Interviewer: The target is a DUF882 domain-containing protein from Azospirillum. What is its binding site like?

Designer: It combines strands, loops and parts of helices, mixing hydrophobic and charged side chains. Every structure and binding outcome here is a computed prediction, not a measurement.

Interviewer: The target sequence, possibly a single domain, is: MDQPAAAALTRRGIFGLGAAVAVGVCDSRSAAAWEPAPERTLRIYNCLTGESFDGIYWAEGRPVAEAMARIDWVLRDHRSDDCHRIDLALLNRLSEMQEKLDSQHPFEVLSAFRSQETNRRVKGAATGSLHLQGRAVDLRLQGRRAVDLYRCALSFGDGGAGCYAKRNFVHVDTGPTRRWMGA

The starting antibody Fv is: VH: EVQLVQSGAEVKKPGASVKVSCKASGYTFDFYFMHWVRQAPGQGLEWIGGIMIAIEDAYYRRKFQGRVTMTADTSTSTVYMELSSLRSEDTAVYYCARPDSSLPGGWSRLGYWGQGTLVTVSS VL: DVQVTQSPSSLSASVGDRVTITCRSSQSVLTSDGKNRLSWYLHKPGKAPQLLIYDASTRASGVPDRFSGSGSGTDFTLTISSLQPEDFATYYCLQGQGAQGTFGQGTKVEIK

Predicted structure:
């Protein structure tokens, strides 16, 4: 089963002007600690479909278009296959969390973008849910408790986070700062 | 020890509904999907749908859309499948099944099965 | 709609025979993580199905070495290297890519 209509990702078409400029750096110990925004990576796995992304989504000060398209597909609404652009701020938060947790396992995504139809079917879903805007994700991580993920999310100071300890997942979003413990 | 214990056999008339239960024990209920599979007499296995317990979200094969509802009660560790507008071709043994892992590829690895529930639809 | 076809629909064999069953999916079951989302099951009347193979080639816990799976993309094979008396049953493959699952129609393995 091939992905619908998405253009094939071509790595070779990306060798634009920027790639040649970085050749001059020779000293491996010299620089990395203070450079802004190096490459950002993400490892995610969709629990329902088994689809995943593991790679760089931000490089050279900009999103990597092919990675962003793949992430949008992996995090799509599973009922309708509707895609929505996933909020870059959400991806950045997830990448930061993944680095801080120091785990090689992908985040296991239970839900991300929801179509209106899917959101209505999820009983108790908030009206105006940030899932409808590609700004929220429900996730878990092998080898970590939901409370550990929740504390990690809290450590960044902003955005919404909810801990569902009995159900073993955390909600993370880029909306107003708020915190809750779910059932 | 993982156990899935289903409700007993049912006899129904066409047009009625049936609700089959599957009580789980021996594991953390909310960590796994639960799937439903049936086998009509003389036929092969047929996947009906599944439910992601952690977020209480259910997914159905298209032919059952509109007639099937899957729910879960986390306080009793029980999954339910309700099939409405029954027809004679819905006569089958219905199984609940759980993946053998909560890890990637979850639902394609149906390692634990209930004992089956015979639903007979006859006039 | 993903269609899954098994071949043969039935076969007769003796204890000790090598048995090969094929499964073809109308669409590739290979996911982006390099896994083929295809599993194999054994089913006897009056009993629940039993998982034998998942991800095309990985044996489930407790499944004897005589069972092996192979294939990629759309074409898959279950092999029983030396058929045992308890192996007479109906065998099913299941493709599980996407939000939908599809079983093959089954292959009945009967004693000759």
């Amino acid at each position: 089963m091939d992905q619908p209509a998405a253009a094939a990702l071509t790595r070779r078409g990306i060798f634009g002007l920027g790639a040649a400029v970085a050749v001059g750096v020779c000293d491996s110990r010299s620089a990395a600690a203070w450079e802004p925004a190096p490459e950002r990576t993400l490892r995610i796995y969709n629990c329902l479909t088994g689809e995943s992304f593991d790679g760089i989504y931000w490089a050279e000060g900009r999103p990597v278009a092919e990675a962003m398209a793949r992430i949008d597909w992996v995090l799509r609404d599973h009922r309708s296959d509707d895609c929505h652009r996933i909020d870059l701020a959400l991806l950045n938060r997830l990448s930061e969390m993944q680095e801080k947790l120091d785990s090689q396992h992908p985040f296991e995504v239970l839900s991300a973008f929801r179509s209106q139809e899917t959101n209505r079917r999820v009983k108790g879903a908030a009206t105006g849910s940030l899932h409808l805007q590609g700004r929220a994700v429900d996730l878990r991580l092998q080898g970590r408790r939901a409370v550990d993920l929740y504390r990690c999310a809290l450590s960044f100071g902003d955005g919404g986070a909810g801990c569902y300890a009995k159900r073993n997942f955390v909600h993370v979003d880029t909306g107003p700062t708020r915190r809750w413990m779910g059932a | 020890e993982v156990q899935l214990v289903q409700s007993g056999a049912e006899v129904k008339k066409p047009g009625a509904s049936v609700k089959v239960s599957c009580k789980a024990s021996g594991y953390t209920f909310d960590f796994y999907f639960m799937h439903w599979v049936r086998q009509a007499p003389g036929q092969g296995l047929e996947w009906i749908g599944g439910i992601m317990i952690a977020i209480e979200d259910a997914y159905y094969r298209r032919k059952f859309q509109g007639r099937v509802t899957m729910t879960a009660d986390t306080s009793t560790s029980t999954v339910y499948m309700e099939l409405s507008s029954l027809r004679s071709e819905d006569t089958a043994v219905y199984y609940c099944a759980r993946p053998d892992s909560s890890l990637p590829g979850g639902w394609s690895r149906l390692g634990y099965w209930g004992q089956g529930t015979l639903v007979t639809v006859s006039s | 709609d993903v269609q899954v076809t098994q071949s043969p629909s039935s076969l007769s064999a003796s204890v000790g025979d090598r048995v090969t069953i094929t499964c073809r999916s109308s669409q590739s079951v290979l996911t982006s993580d390099g896994k083929n989302r295809l599993s194999w099951y054994l089913h006897k009347p009056g009993k629940a199905p039993q998982l034998l193979i998942y991800d095309a080639s990985t044996r489930a816990s407790g499944v004897p070495d005589r069972f092996s799976g192979s294939g990629s993309g759309t074409d898959f094979t279950l092999t029983i290297s030396s058929l045992q008396p308890e192996d007479f049953a109906t065998y099913y493959c299941l493709q599980g890519q996407g939000a939908q699952g599809t079983f093959g129609q089954g292959t009945k393995v009967e004693i000759k």

How do we tell the residues apart?

Designer: Binder residues carry HC or LC, for heavy or light chain, and unmarked residues are the target's. Numbering is sequential along each chain. Each variant is made from the template, the best design so far.

Interviewer: What does HC Ala54Glu do in CDR-H2?

Designer: Predicted affinity decreases sharply. The alanine's backbone hydrogen-bonds to Arg167. Glutamate may be too large here, but the variant has no reliable pose to confirm that.

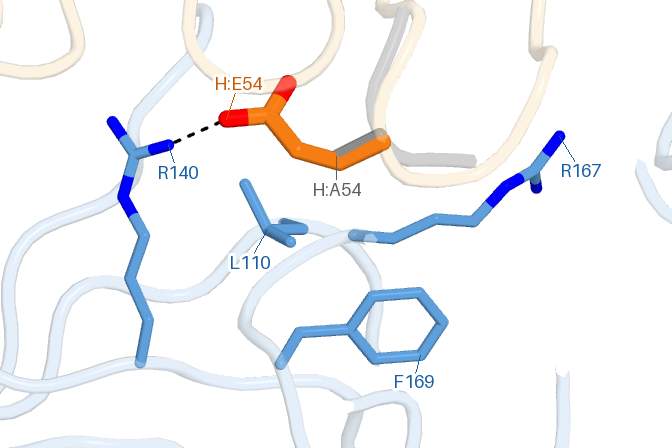
HC Ala54Glu, with the old side chain gray, the new one orange, and target Leu110, Arg140, Arg167 and Phe169 blue. Here and below, any dashes link polar atoms that lie close in one sampled model; the text follows the consensus of the predictions, so the two can differ.

Interviewer: And HC Phe31Leu with LC Ala99Leu?

Designer: That variant is expected to be a weaker binder. In CDR-H1, HC Phe31 rests against Asn168 and hydrogen-bonds through its backbone to Arg140, while LC Ala99 in CDR-L3 grazes Leu48 and His78. The new pose is too uncertain to explain the loss.

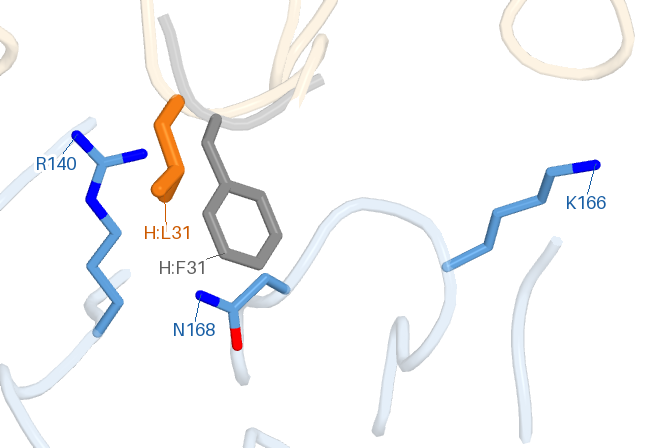
HC Phe31Leu with target Arg140, Lys166 and Asn168.

Interviewer: What about HC Pro104Ile in CDR-H3?

Designer: Predicted affinity increases greatly, and this becomes the template. Proline lies against Tyr45, whereas isoleucine only brushes Tyr45 and Cys47. However, HC Leu103 gains a backbone hydrogen bond to Tyr45 and contact with Glu108, and HC Glu56 gains a salt bridge to Lys123, though HC Tyr59 loses its His78 packing. Removing proline may let the loop settle better.

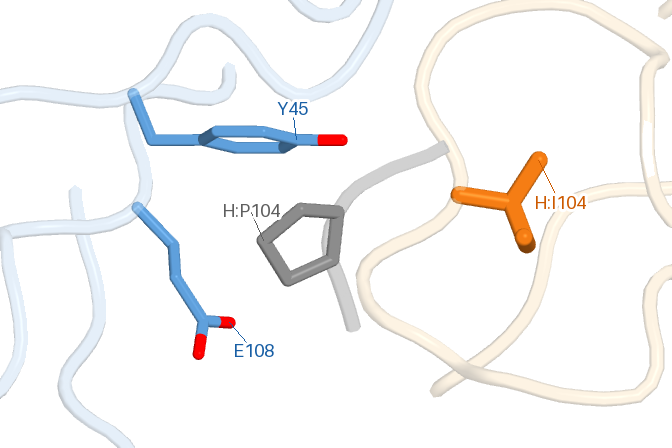
HC Pro104Ile with target Tyr45 and Glu108.

Interviewer: How does HC Ser102Glu with LC Gly96Arg fare?

Designer: The modelled interaction gets stronger, so both are kept. The serine hardly reaches Arg140, but glutamate forms a salt bridge with it. In CDR-L3, where glycine has no steady contact, arginine hydrogen-bonds to the backbone of Cys47 and Leu48 and leans on Thr49. Either replacement, or both, could supply the gain.

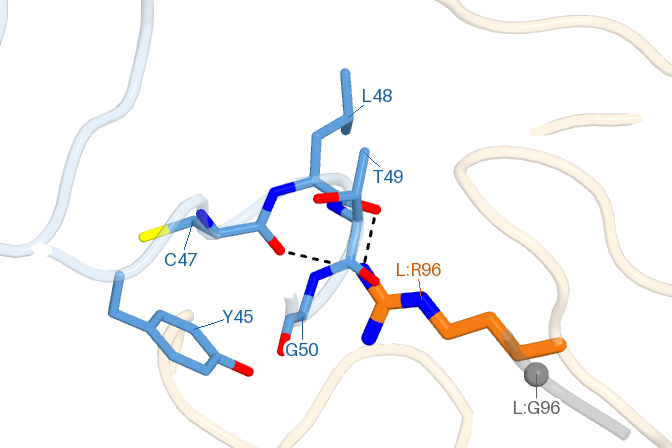
LC Gly96Arg with target Cys47, Leu48 and Thr49.

Interviewer: And LC Asp33Asn with LC Gly98Asn?

Designer: The predicted effect is negative. LC residue 33, in CDR-L1, loses faint contacts with Tyr45 and Gly50 but keeps Ser52. LC residue 98 goes from skimming Leu48 and Thr49 to skimming Glu51 and Arg76. Such marginal contacts don't explain the result.

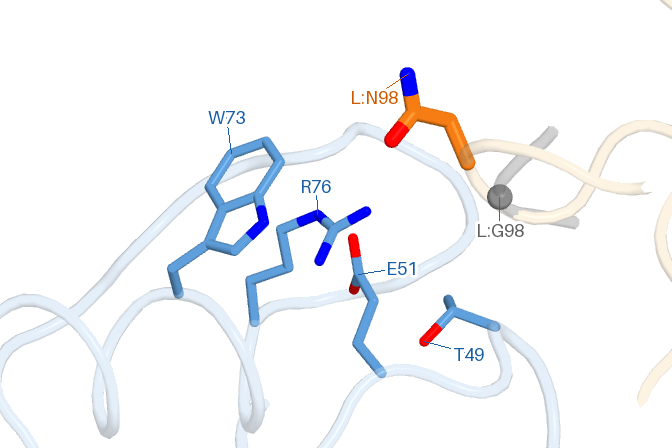
LC Gly98Asn with target Thr49, Glu51 and Arg76.

Interviewer: What happens with HC Gly105Ser?

Designer: It scores below the template. Glycine's backbone hydrogen bond to Tyr45 disappears, as does the HC Glu102 salt bridge to Arg140. A side chain here may disturb a loop shape that glycine allows.

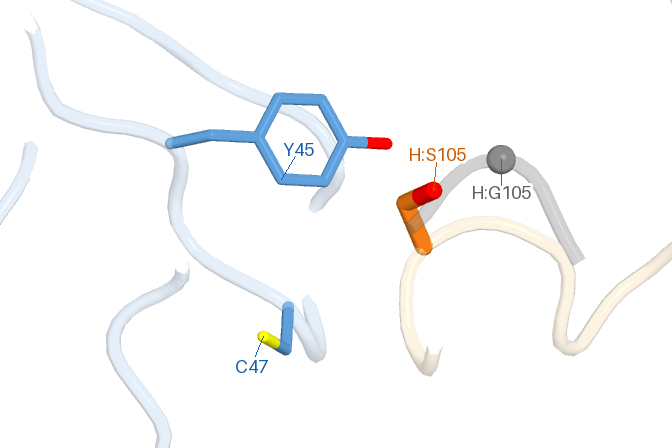
HC Gly105Ser with target Tyr45 and Cys47.

Interviewer: And HC Glu102Trp?

Designer: Predicted affinity decreases. Tryptophan gives up the Arg140 salt bridge for glancing contacts with Glu108 and Gln142, and HC Leu103 comes away from Cys47 and Leu110. Bulk seems a poor substitute for complementary charge.

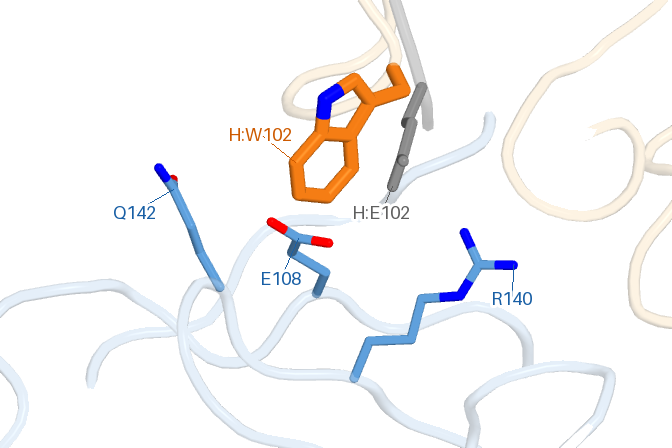
HC Glu102Trp with target Glu108, Arg140 and Gln142.

Interviewer: What about HC Phe31Ser with HC Leu103Ser?

Designer: Predicted affinity is about unchanged, and the template stays. HC Ser31 keeps contact with Arg167, loses Asn168 and adds a backbone hydrogen bond to Arg140. HC Ser103 loses leucine's packing against Cys47, Leu110 and Arg140, and the HC Glu102 salt bridge gives way to a backbone hydrogen bond. New contacts elsewhere with Lys166 and Phe169 may compensate.

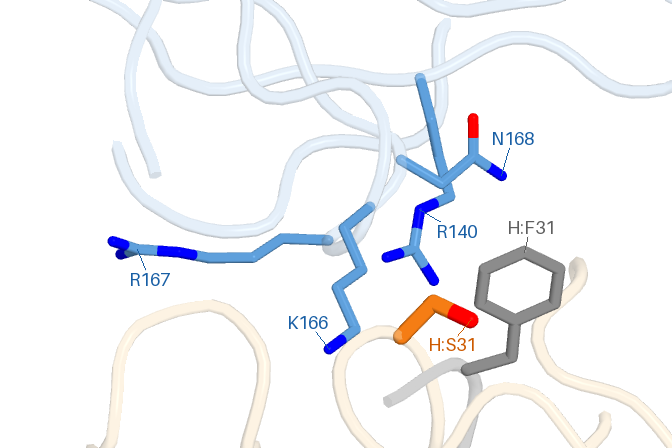
HC Phe31Ser with target Arg140, Arg167 and Asn168.

Interviewer: How about HC Ile104Gly with LC Arg37Tyr?

Designer: This is expected to be a stronger binder and becomes the template. Glycine gives up the packing that isoleucine has by now against Tyr45 and Glu108. In CDR-L1, arginine only grazes Tyr45 and Gly50, whereas tyrosine lies against Gly50 and hydrogen-bonds to its backbone. A target glycine leaves room for a ring to approach, which may help, but neither replacement is tested alone.

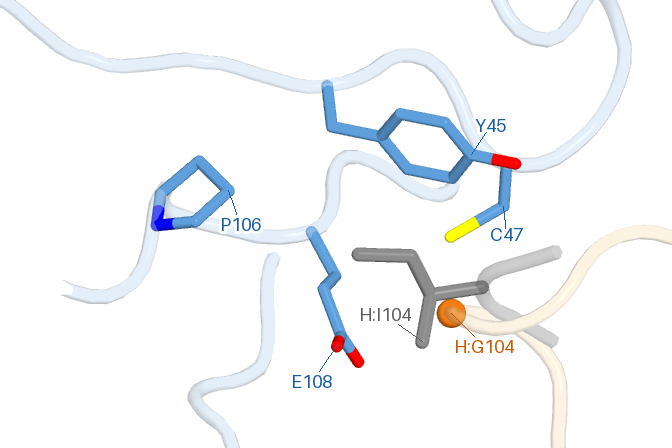
HC Ile104Gly with target Tyr45, Cys47 and Glu108.

Interviewer: What does LC Arg96Asn do?

Designer: The modelled interaction gets much weaker. In this template, arginine hydrogen-bonds to the backbone of Leu48 and Thr49, while asparagine makes no lasting contact. It is probably too short to reach that loop.

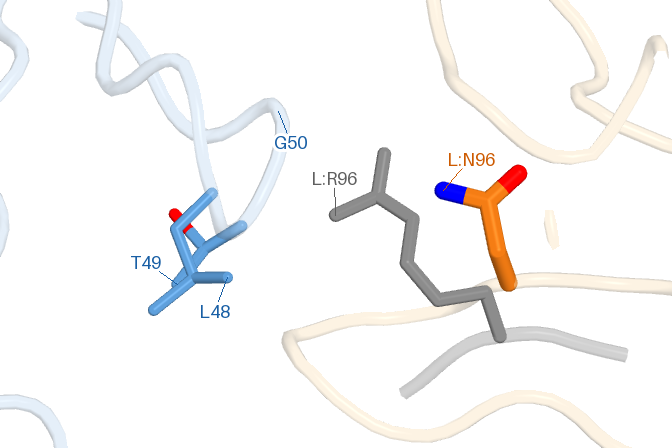
LC Arg96Asn with target Leu48, Thr49 and Gly50.

Interviewer: And HC Ile55Arg with HC Leu103Ser?

Designer: That scores far below the template, and the pose shifts. Isoleucine sits against Leu110 and Phe169. Arginine keeps Phe169, pairs with Asp138 and hydrogen-bonds to the Lys123 backbone, but approaches the similarly charged Arg114. HC Ser103 trades Cys47 and Leu110 for Tyr45, Glu108 and Arg140. Since that serine is tolerated in the earlier pairing, suspicion falls on putting arginine into a hydrophobic patch.

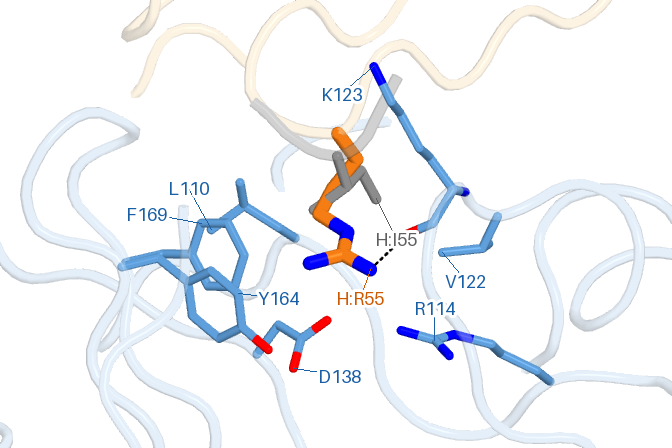
HC Ile55Arg with target Leu110, Arg114, Asp138 and Phe169.

Interviewer: What comes of HC Asp30Trp with HC Gly104Met?

Designer: Predicted affinity decreases. Tryptophan touches Lys166 and Arg167 but cannot make aspartate's salt bridge to Lys166. Methionine adds Glu108 packing and a backbone hydrogen bond to Tyr45, yet the HC Glu102 salt bridge goes too. The lost charge pairs may outweigh the added contact.

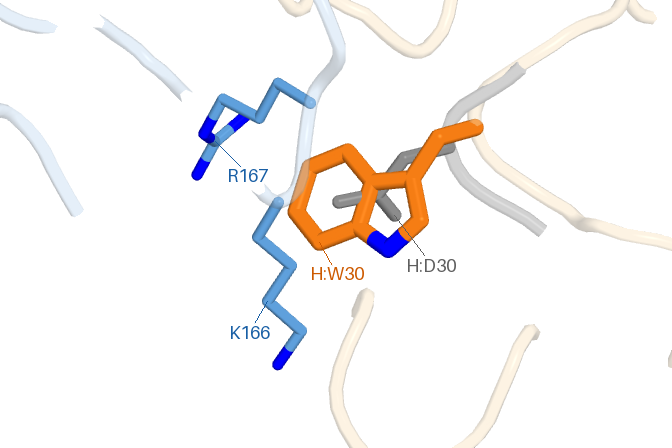
HC Asp30Trp with target Lys166 and Arg167.

Interviewer: And HC Met52Tyr with HC Tyr59Val, both in CDR-H2?

Designer: The predicted effect is strongly negative. HC Tyr52 keeps methionine's Leu110 contact and adds Cys47 and a hydrogen bond to Arg140, while HC Val59 meets His78 instead of Leu48. Neighbours lose out: HC Phe33 leaves Cys47, HC Ala58 loses its backbone bond to Arg79, and HC Glu102 loses its salt bridge. The changes in size may unsettle the surrounding fit.

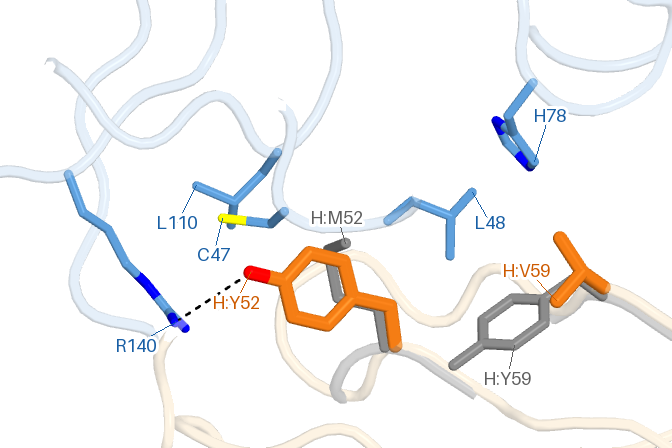
HC Met52Tyr and HC Tyr59Val with target Cys47, Leu48, His78, Leu110 and Arg140.

Interviewer: What about HC Gly104Asn?

Designer: The modelled interaction gets weaker. Glycine lightly touches Tyr45, Cys47 and Glu108, but asparagine finds no steady partner. The HC Glu102 salt bridge and HC Met52's contact with Leu110 also vanish, suggesting that this position acts through loop shape.

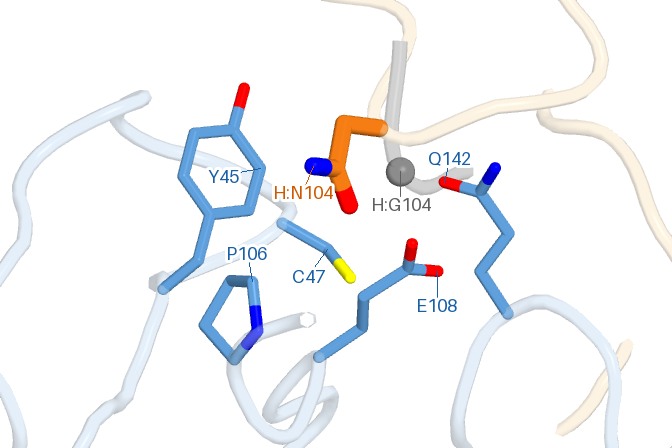
HC Gly104Asn with target Tyr45, Cys47 and Glu108.

Interviewer: How does HC Glu56Gln with LC Gly98Asn compare?

Designer: It scores about level with the template, which stays. Glutamine rests against Lys123 just as glutamate does here, so that charge seems dispensable. LC Asn98 swaps faint contacts with Leu48 and Thr49 for a hydrogen bond to Arg76, without evident net benefit.

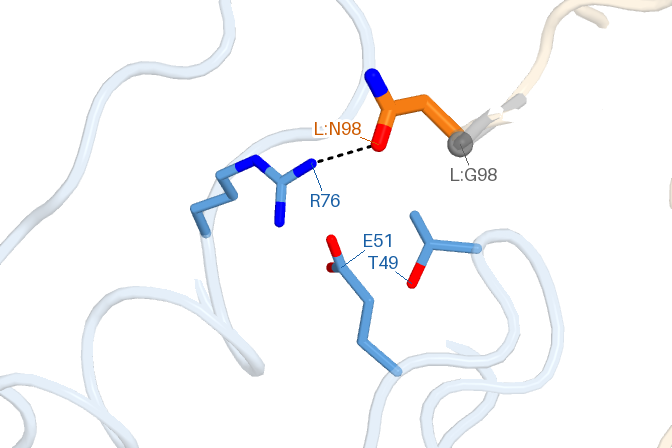
LC Gly98Asn with target Thr49, Glu51 and Arg76.

Interviewer: And HC Asp57His with HC Gly105Ala?

Designer: That is expected to be a much weaker binder. Histidine keeps the His78 hydrogen bond and trades Val122 for Thr118, but loses aspartate's salt bridge to Arg79. Alanine gains Tyr45 packing and a backbone hydrogen bond with Cys47, while HC Glu102 loses its salt bridge and HC Trp107 its Leu48 packing. Lost charge pairing is a plausible cause, though the replacements can't be separated.

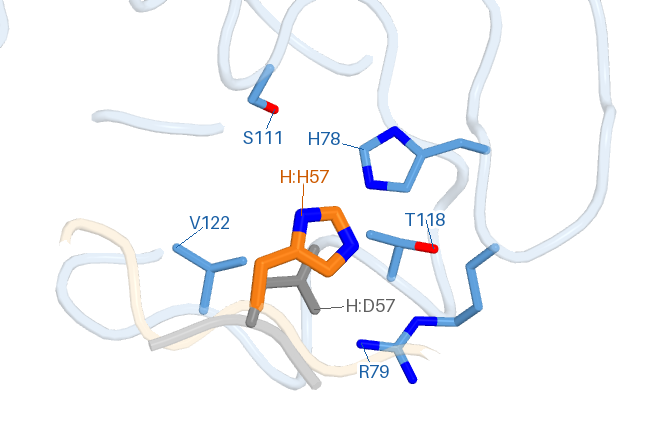
HC Asp57His with target His78, Arg79, Thr118 and Val122.

Interviewer: Which design ranks best overall?

Designer: The one carrying HC Ser102Glu, HC Pro104Gly, LC Arg37Tyr and LC Gly96Arg, with predicted affinity far above the start. Its sequence is: VH: EVQLVQSGAEVKKPGASVKVSCKASGYTFDFYFMHWVRQAPGQGLEWIGGIMIAIEDAYYRRKFQGRVTMTADTSTSTVYMELSSLRSEDTAVYYCARPDSELGGGWSRLGYWGQGTLVTVSS VL: DVQVTQSPSSLSASVGDRVTITCRSSQSVLTSDGKNYLSWYLHKPGKAPQLLIYDASTRASGVPDRFSGSGSGTDFTLTISSLQPEDFATYYCLQRQGAQGTFGQGTKVEIK

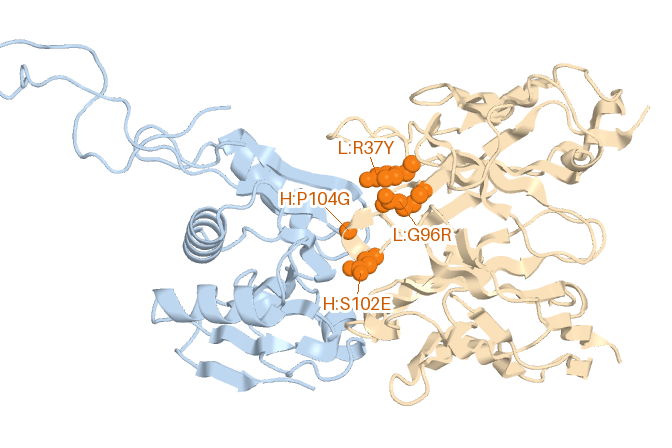
The final complex, with the target pale blue, the binder pale orange and side chains that differ from the start as orange spheres.

Interviewer: So what does this target want from a binder?

Designer: The predictions favor acidic side chains facing its basic ones: HC Glu102 at Arg140 and, on evidence from paired replacements, HC Asp57 at Arg79 and HC Asp30 at Lys166. They favor long hydrogen-bond donors along the backbone from Leu48 to Gly50, clearly LC Arg96 and possibly LC Tyr37. Hydrophobic HC Phe33, Met52, Ile55, Tyr59 and Trp107 cover the target's Cys47, Leu48, Leu110 and Phe169. Small residues suit HC positions 54 and 105, and glycine or isoleucine suits HC 104.

They disfavor glutamate at HC 54, proline or asparagine at HC 104, a short side chain at LC 96 and probably arginine at HC 55. Larger side chains that add contacts while displacing salt bridges also tend to lower predicted affinity.